Mutating a nanobody against an AraC/XylS-type helix-turn-helix protein

The target is an HTH araC/xylS-type domain-containing protein from Methylocystis bryophila.

Target sequence: MARTTSSALPIRPTAVFVRGAYALIEANYQKELSITDISAALEIGPYHLMREFRRHIGIPMQALQSQFRVEFGKKLLRQGLPVAEVSLEAGFADQGHFTKRFREIVGAPAAAYQRNSQGVGA

Starting nanobody: EVQLVESGGGQVETGGSLRLSCQASGSISSIVLVAWFRQRPGKEREFVATIGIPYGSTTYGSSVKGRFTISRDNAKSTVYLQMNSLKPEDTAVYYCYALLEDDESWGQGTQVTVSS

Predicted structure:
């Protein structure tokens, strides 16, 4: 009993650790910061965090990370970086994963997006 | 409200060490977590380390794990970042961050420069 309840923990409003998770994701989307790491940093159980995050934010924590990575990828594509380099800089394991997620979120292939953003005079 | 003041930045050679301090003042009992972030030249701000205030749990970014240690001194209302085995890629402005019950607070930043 003594270590299975929050009797030794201060009671935290749900909004606090959801805000904390959002801030950590926003600051670390390019890196391998796992849900386990985030929950440990906020001193809260990972399943409780994931459930409350989805309930309050409306999407899972991993989906938010992907959205930040893709938005950063759009910026780099507009700067003209090769898609392979963009995928790694944005934090994806490889170009295939990046291009799949990019298409799902943006609605267009990354290469087509880049060509349109580079289409001076076209 | 909480004010954060960083100190301890400076210039150091590769392989050297620095200790950053983040002193908190104001409504510090509302702080839930303290973190260090950094912004390297030309890069987005990135996470470095956190310490949870209730129990002192720590987490580290993968690029600093094993080299940096975050700790706190409650009597001084101060969180420290001990940075060992410094590399040129650690050159950045380091920011202290506090997550509060109803708000958040950022320090002004302290420059760390690691020469090769």

All structures and binding effects described here are computed predictions, not measurements.

The first variant is Y55D+S57Y, in the nanobody's CDR2. Tyr55 rests against target Leu9 and Glu43, and both it and Ser57 hydrogen bond to that glutamate. Predicted affinity is far lower than for the starting design, which stays the baseline. No reliable complex emerges, but Asp55 plausibly repels target Glu43, and a tyrosine may be too large for the serine's place.

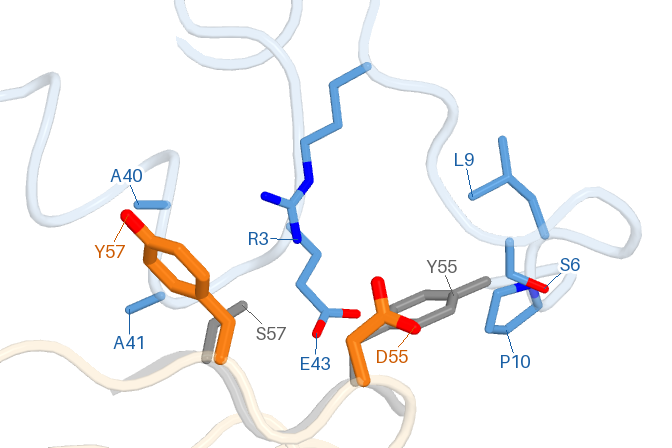
Y55D+S57Y near target Leu9 and Glu43, with old side chains in gray, new ones in orange and target residues in blue. Here and below, any dashes link polar atoms that lie close in one sampled model; the discussion ignores those that don't recur across predictions.

T59F+D102G changes CDR2's Thr59, which lies against target Ala40 and Ala41, and CDR3's Asp102, which grazes target Arg19. By the model, this variant is much less likely to bind. Its placement is uncertain, so a crowded ring at 59 and a floppier CDR3 are only possible explanations.

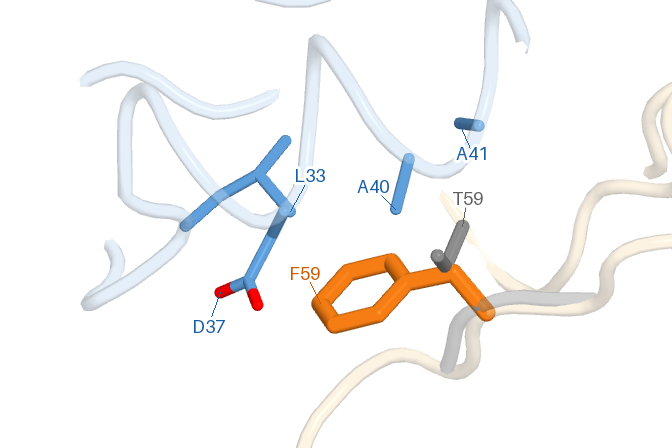
T59F beside target Leu33, Asp37, Ala40 and Ala41.

L33G+P54A removes the nanobody's Leu33 side chain, in CDR1, from against target Ala41 and Leu42, and replaces CDR2's Pro54, which brushes target Arg12 and Glu43. Predicted affinity is much lower, and the model cannot place the nanobody with confidence. Glycine may leave a cavity and loosen CDR1, though the mutations are not tested apart.

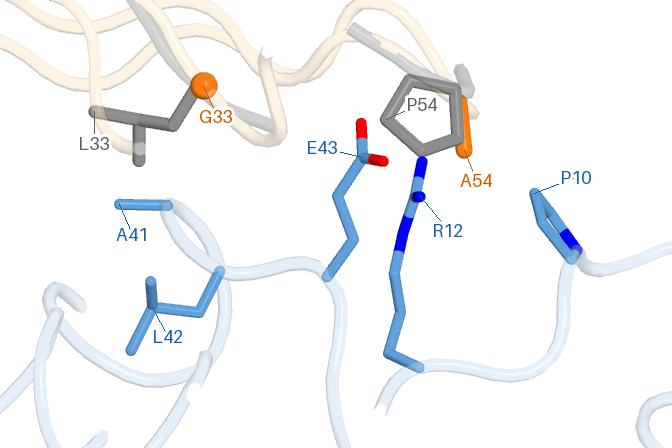
L33G+P54A overlaid on the baseline pose, near target Arg12, Ala41, Leu42 and Glu43.

T59L alone replaces the threonine that meets target Ala40 and Ala41. The model rates this variant more likely to bind, and it becomes the baseline. Leu59 keeps target Ala41 and reaches target Leu33 and Asp37, while the packing of nanobody Leu33 and Phe47 shifts. A longer, flexible hydrophobic side chain seems to fill this patch better.

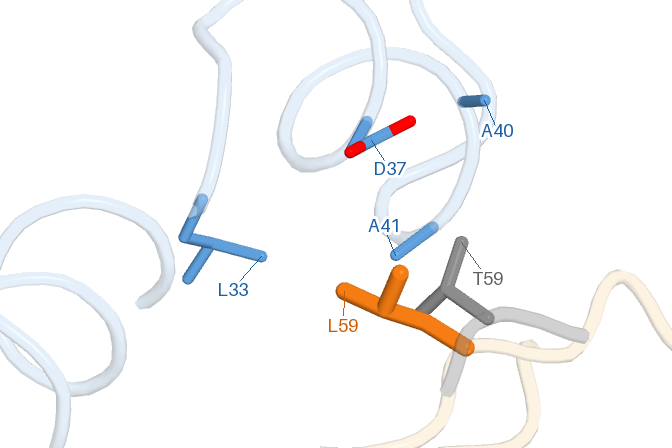
T59L among target Leu33, Asp37, Ala40 and Ala41.

D103E lengthens a CDR3 acid that has a backbone hydrogen bond to target Arg19. Predicted affinity is lower. Glu103 keeps both the bond and the charge, so the contacts do not explain the drop.

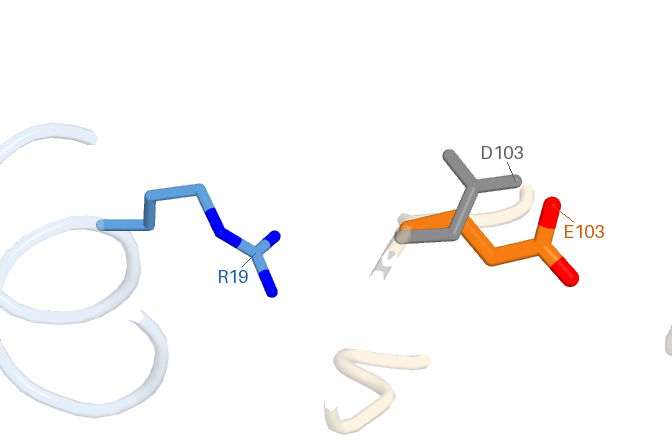
D103E next to target Arg19.

Y55P+D103E pairs that same mutation with a proline in place of CDR2's Tyr55, which has packing and a backbone hydrogen bond with target Glu43. This variant is far less likely to bind, by the model, and has no dependable pose. Proline removes the aromatic ring and the backbone NH, and could distort the loop around the glutamate.

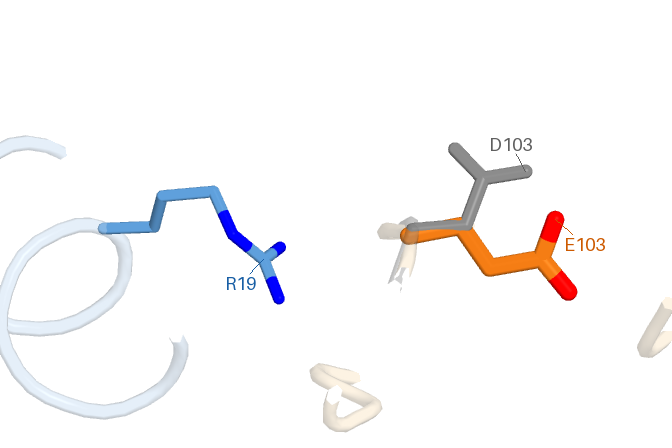
D103E and target Arg19, with the variant overlaid on the baseline pose.

V32T puts a hydroxyl on the CDR1 valine that touches target Val16. The result is lower predicted affinity. Thr32 still meets Val16, while framework Phe47 loses its packing with target Ala27. Since the two side chains are nearly the same shape, polarity at a hydrophobic contact is the likely cost.

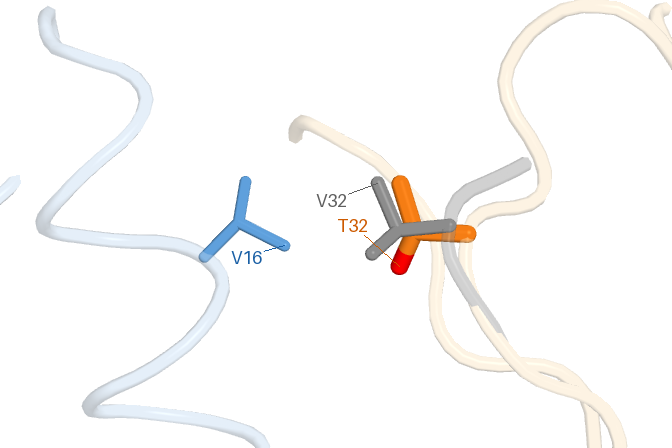
V32T against target Val16.

L100E+D102Y alters two CDR3 residues near target Arg19: Leu100 makes a backbone hydrogen bond to it, and Asp102 only skims it. Predicted affinity is higher, and both mutations join the baseline. Glu100 keeps the bond, Tyr102 settles on target Pro13, and nanobody Glu101 picks up packing and a salt bridge with target Arg12. Aromatic rings pair well with proline, and acids suit this arginine-rich surface, so either mutation could contribute.

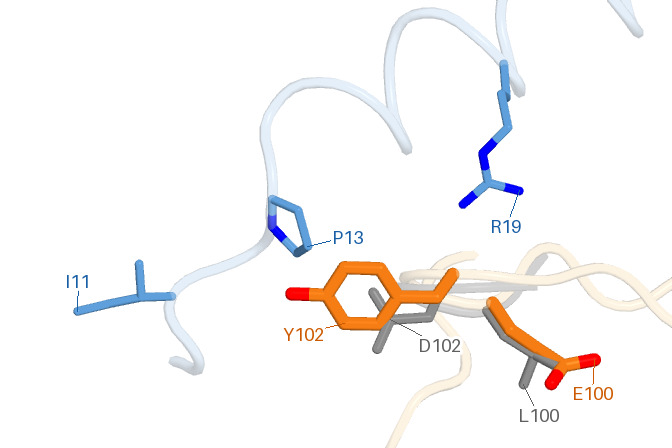
L100E+D102Y with target Ile11, Pro13 and Arg19.

G52Y+P54E replaces two CDR2 residues with only glancing contacts, Gly52 to target Ala41 and Glu43, and Pro54 to target Leu9 and Glu43. The model finds binding much less likely and offers no trustworthy complex. There may be no room for a ring at 52, and Glu54 would bring a like charge toward target Glu43.

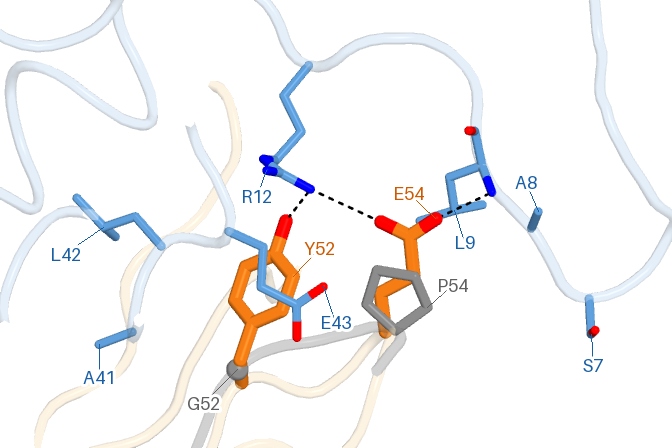
G52Y+P54E near target Leu9, Ala41, Leu42 and Glu43.

In T50N+Y102F, CDR2's Thr50 starts in light contact with target Leu24 and Ala41, and CDR3's Tyr102 sits on target Pro13. Predicted affinity is far lower, with the pose unresolved. Phenylalanine retains the ring, which makes a polar amide beside hydrophobic residues the likelier cause, though the lost tyrosine hydroxyl could matter too.

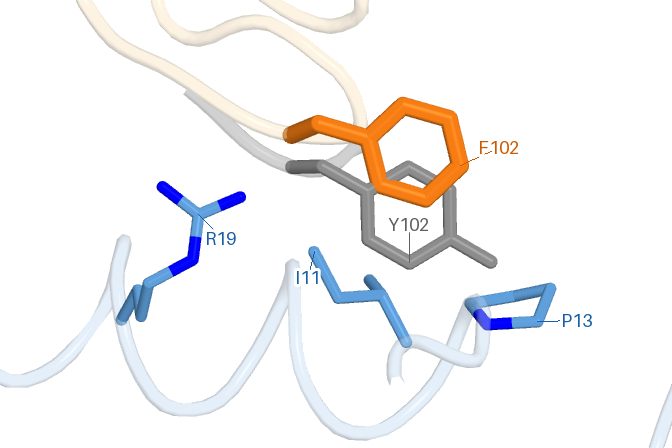
Y102F beside target Ile11, Pro13 and Arg19.

S29W+V32Y brings two aromatics into CDR1, where Ser29 just reaches target Arg12 and Val32 packs against target Arg12 and Val16. By the model, the variant is much less likely to bind. Trp29 finds no lasting contact, Tyr32 keeps only Val16, and nanobody Glu101 loses its hold on target Arg12. The added bulk may displace that arginine.

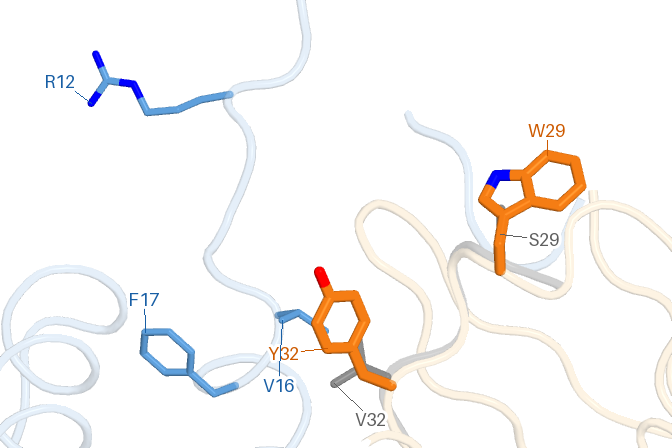
S29W+V32Y with target Arg12, Val16 and Phe17.

L33R+E101D+Y102E changes nanobody Leu33, which touches target Leu42, along with Glu101, which engages target Arg12, Pro13 and Arg19, and Tyr102, also on Pro13. Predicted affinity is much lower. No pose is reliable enough to read, but putting charges at two hydrophobic contacts is a plausible cause.

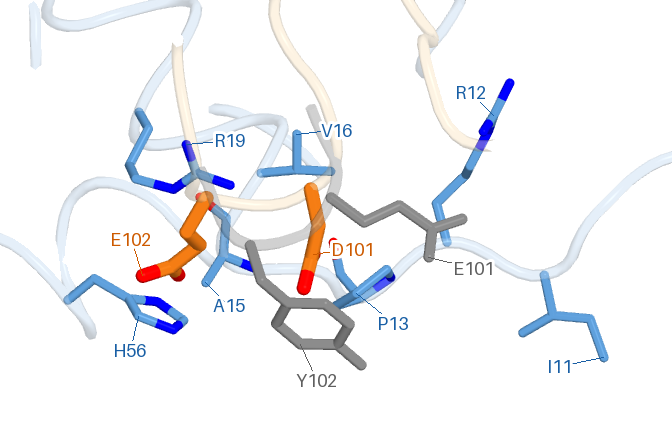
E101D and Y102E overlaid on the baseline pose, near target Arg12, Pro13 and Arg19.

V34M+P54A+E101D spans all three CDRs. Val34 has no stable target contact, Pro54 lightly meets target Leu9 and Glu43, and Glu101 forms the salt bridge with target Arg12. This variant is more likely to bind, by the model, and all three mutations enter the baseline. Met34 stays off the target, Ala54 packs against Leu9 and makes a backbone hydrogen bond to Glu43, and Asp101 keeps the salt bridge. Nanobody Ser30 also gains a backbone bond to target Arg12. Replacing proline frees a backbone NH, an appealing explanation, but no mutation here is tested alone. P54A and E101D each appeared in a rejected variant, so a poor combination need not condemn all its members.

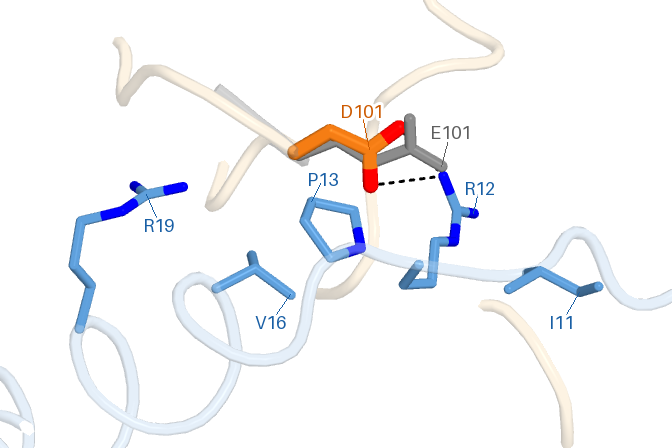
E101D among target Arg12, Pro13, Val16 and Arg19.

I31A+D101M+E104Q trims CDR1's Ile31, backbone-bonded to target Arg12, and neutralizes two CDR3 acids: Asp101, paired with that arginine, and Glu104, at the edge of target Arg19. Predicted affinity comes out far lower. Met101 packs against target Arg12, Pro13 and Val16, and Gln104 against Arg19, but the salt bridge and the backbone bonds from nanobody residues 29 to 31 disappear. Extra packing apparently cannot replace the polar network around target Arg12.

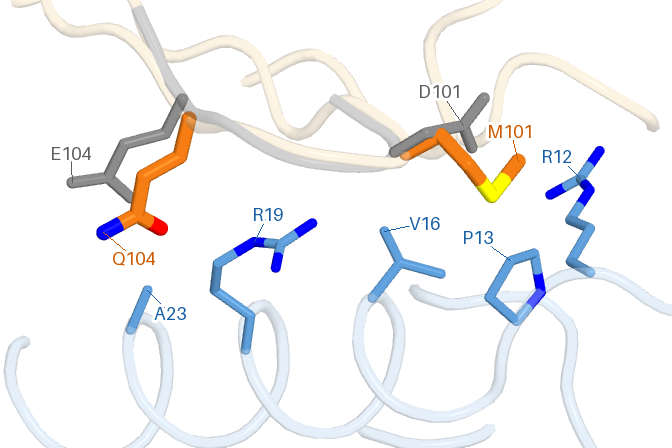
D101M and E104Q with target Arg12, Pro13, Val16 and Arg19.

I28T changes a CDR1 residue with no persistent target contact. Predicted affinity is about the same, and the baseline stands. Thr28 does not engage the target either, which probably explains the indifference.

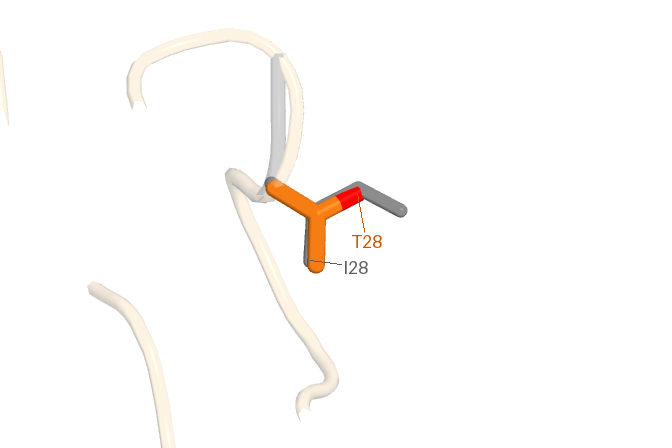
I28T, with no target residue near enough to show.

I28T+L33M repeats that mutation and also replaces the nanobody leucine lying against target Leu42. The model finds it about as likely to bind, so neither is kept. Met33 holds the same contact, and nanobody Val32 adds one with target Phe17. Methionine appears to be an adequate hydrophobic substitute.

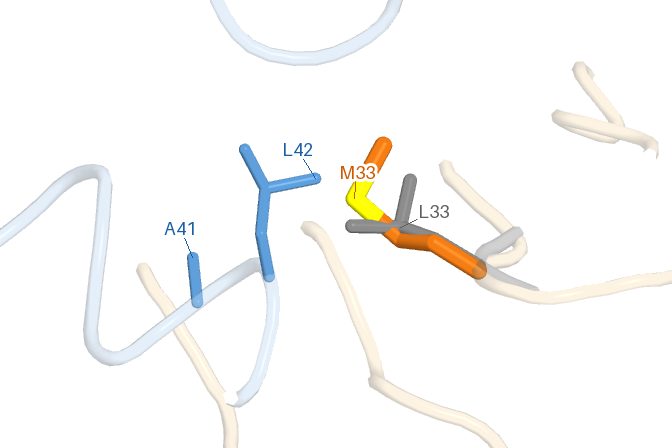
L33M beside target Ala41 and Leu42.

S29T+D103F changes two residues that make backbone hydrogen bonds, CDR1's Ser29 to target Arg12 and CDR3's Asp103 to target Arg19. Predicted affinity is essentially unchanged, as is the baseline. Both bonds survive, and nanobody Glu104 gains a salt bridge with target Arg19, perhaps offsetting the lost acid.

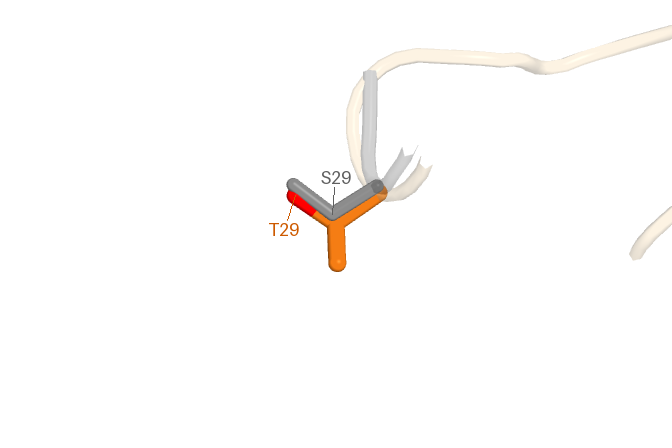
S29T, with no target residue close enough to be drawn.

T50N+G52L+S57A lies entirely in CDR2. Thr50 and Gly52 sit loosely by target Ala41, while Ser57 hydrogen bonds to target Glu43. Binding is far less likely, by the model, and no convincing pose forms. Alanine lacks the serine's hydroxyl, leucine may crowd position 52, and Asn50 may again be unsuitable, but their shares cannot be separated.

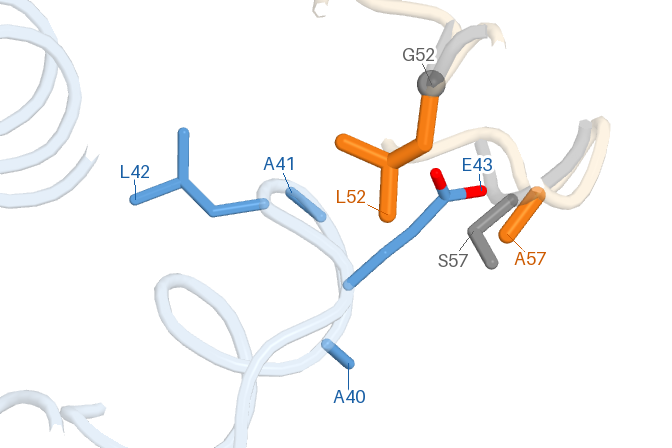
G52L and S57A overlaid on the baseline pose, near target Ala40, Ala41, Leu42 and Glu43.

S29N+S57G+L59F replaces nanobody Ser29, bonded to target Arg12, Ser57, bonded to target Glu43, and Leu59, packed against target Leu33, Asp37 and Ala41. Predicted affinity is much lower. Asn29 keeps its bond, but Gly57 loses those to Glu43. Phe59 meets target Asn28 and Asp37, framework Phe47 loses its backbone bond with target Ala27, and CDR3's Leu99 comes off target Arg19. The ring may push the framework aside while glycine weakens CDR2's grip.

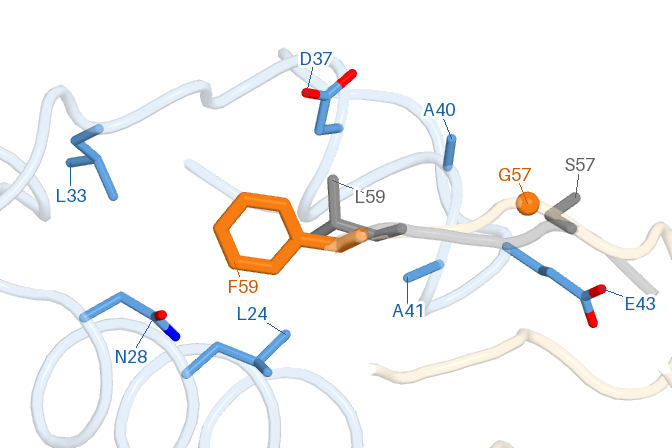
S57G and L59F near target Asn28, Leu33, Asp37, Ala41 and Glu43.

The best design overall is V34M+P54A+T59L+L100E+E101D+D102Y, with a confidently modelled interface and far higher predicted affinity than the start.

Final nanobody: EVQLVESGGGQVETGGSLRLSCQASGSISSIVLMAWFRQRPGKEREFVATIGIAYGSTLYGSSVKGRFTISRDNAKSTVYLQMNSLKPEDTAVYYCYALEDYDESWGQGTQVTVSS

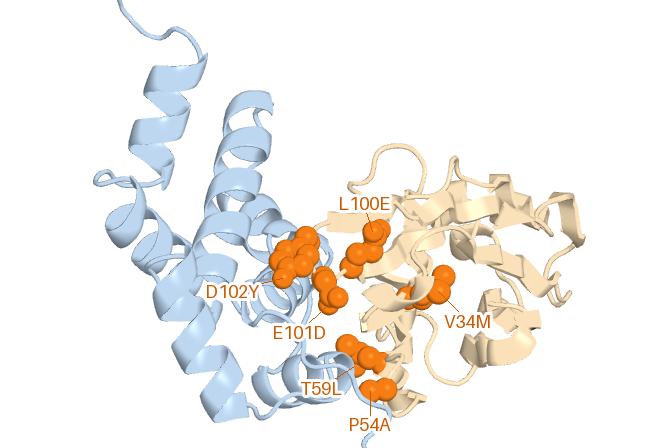
The final complex, with the target in pale blue, the nanobody in pale orange and side chains that differ from the start as orange spheres.

The predictions favor a binder that surrounds three charged target residues with polar contacts. Target Arg12 takes backbone bonds from nanobody residues 29 to 31 and a salt bridge from an acid at 101. Target Arg19 takes backbone bonds from 100, 101 and 103. Target Glu43 is held by residues 54 to 57, with alanine at 54, tyrosine at 55 and serine at 57 in the best design.

Around these, the model prefers hydrophobic side chains of fitting size: valine at 32, leucine or methionine at 33, and leucine at 59, the only gain traced to a single mutation. Nanobody Tyr102 on target Pro13 is favored in company with Glu100, while nanobody Phe37, Phe47 and Leu99 supply packing but are never varied.

The predictions argue against threonine at 32 and glutamate at 103. Less certainly, because the evidence comes from combinations, they also disfavor bulky residues at 32 and 52, phenylalanine at 59, glycine or arginine at 33, asparagine at 50, and giving up the nanobody's Tyr55, Ser57 or the acid at 101.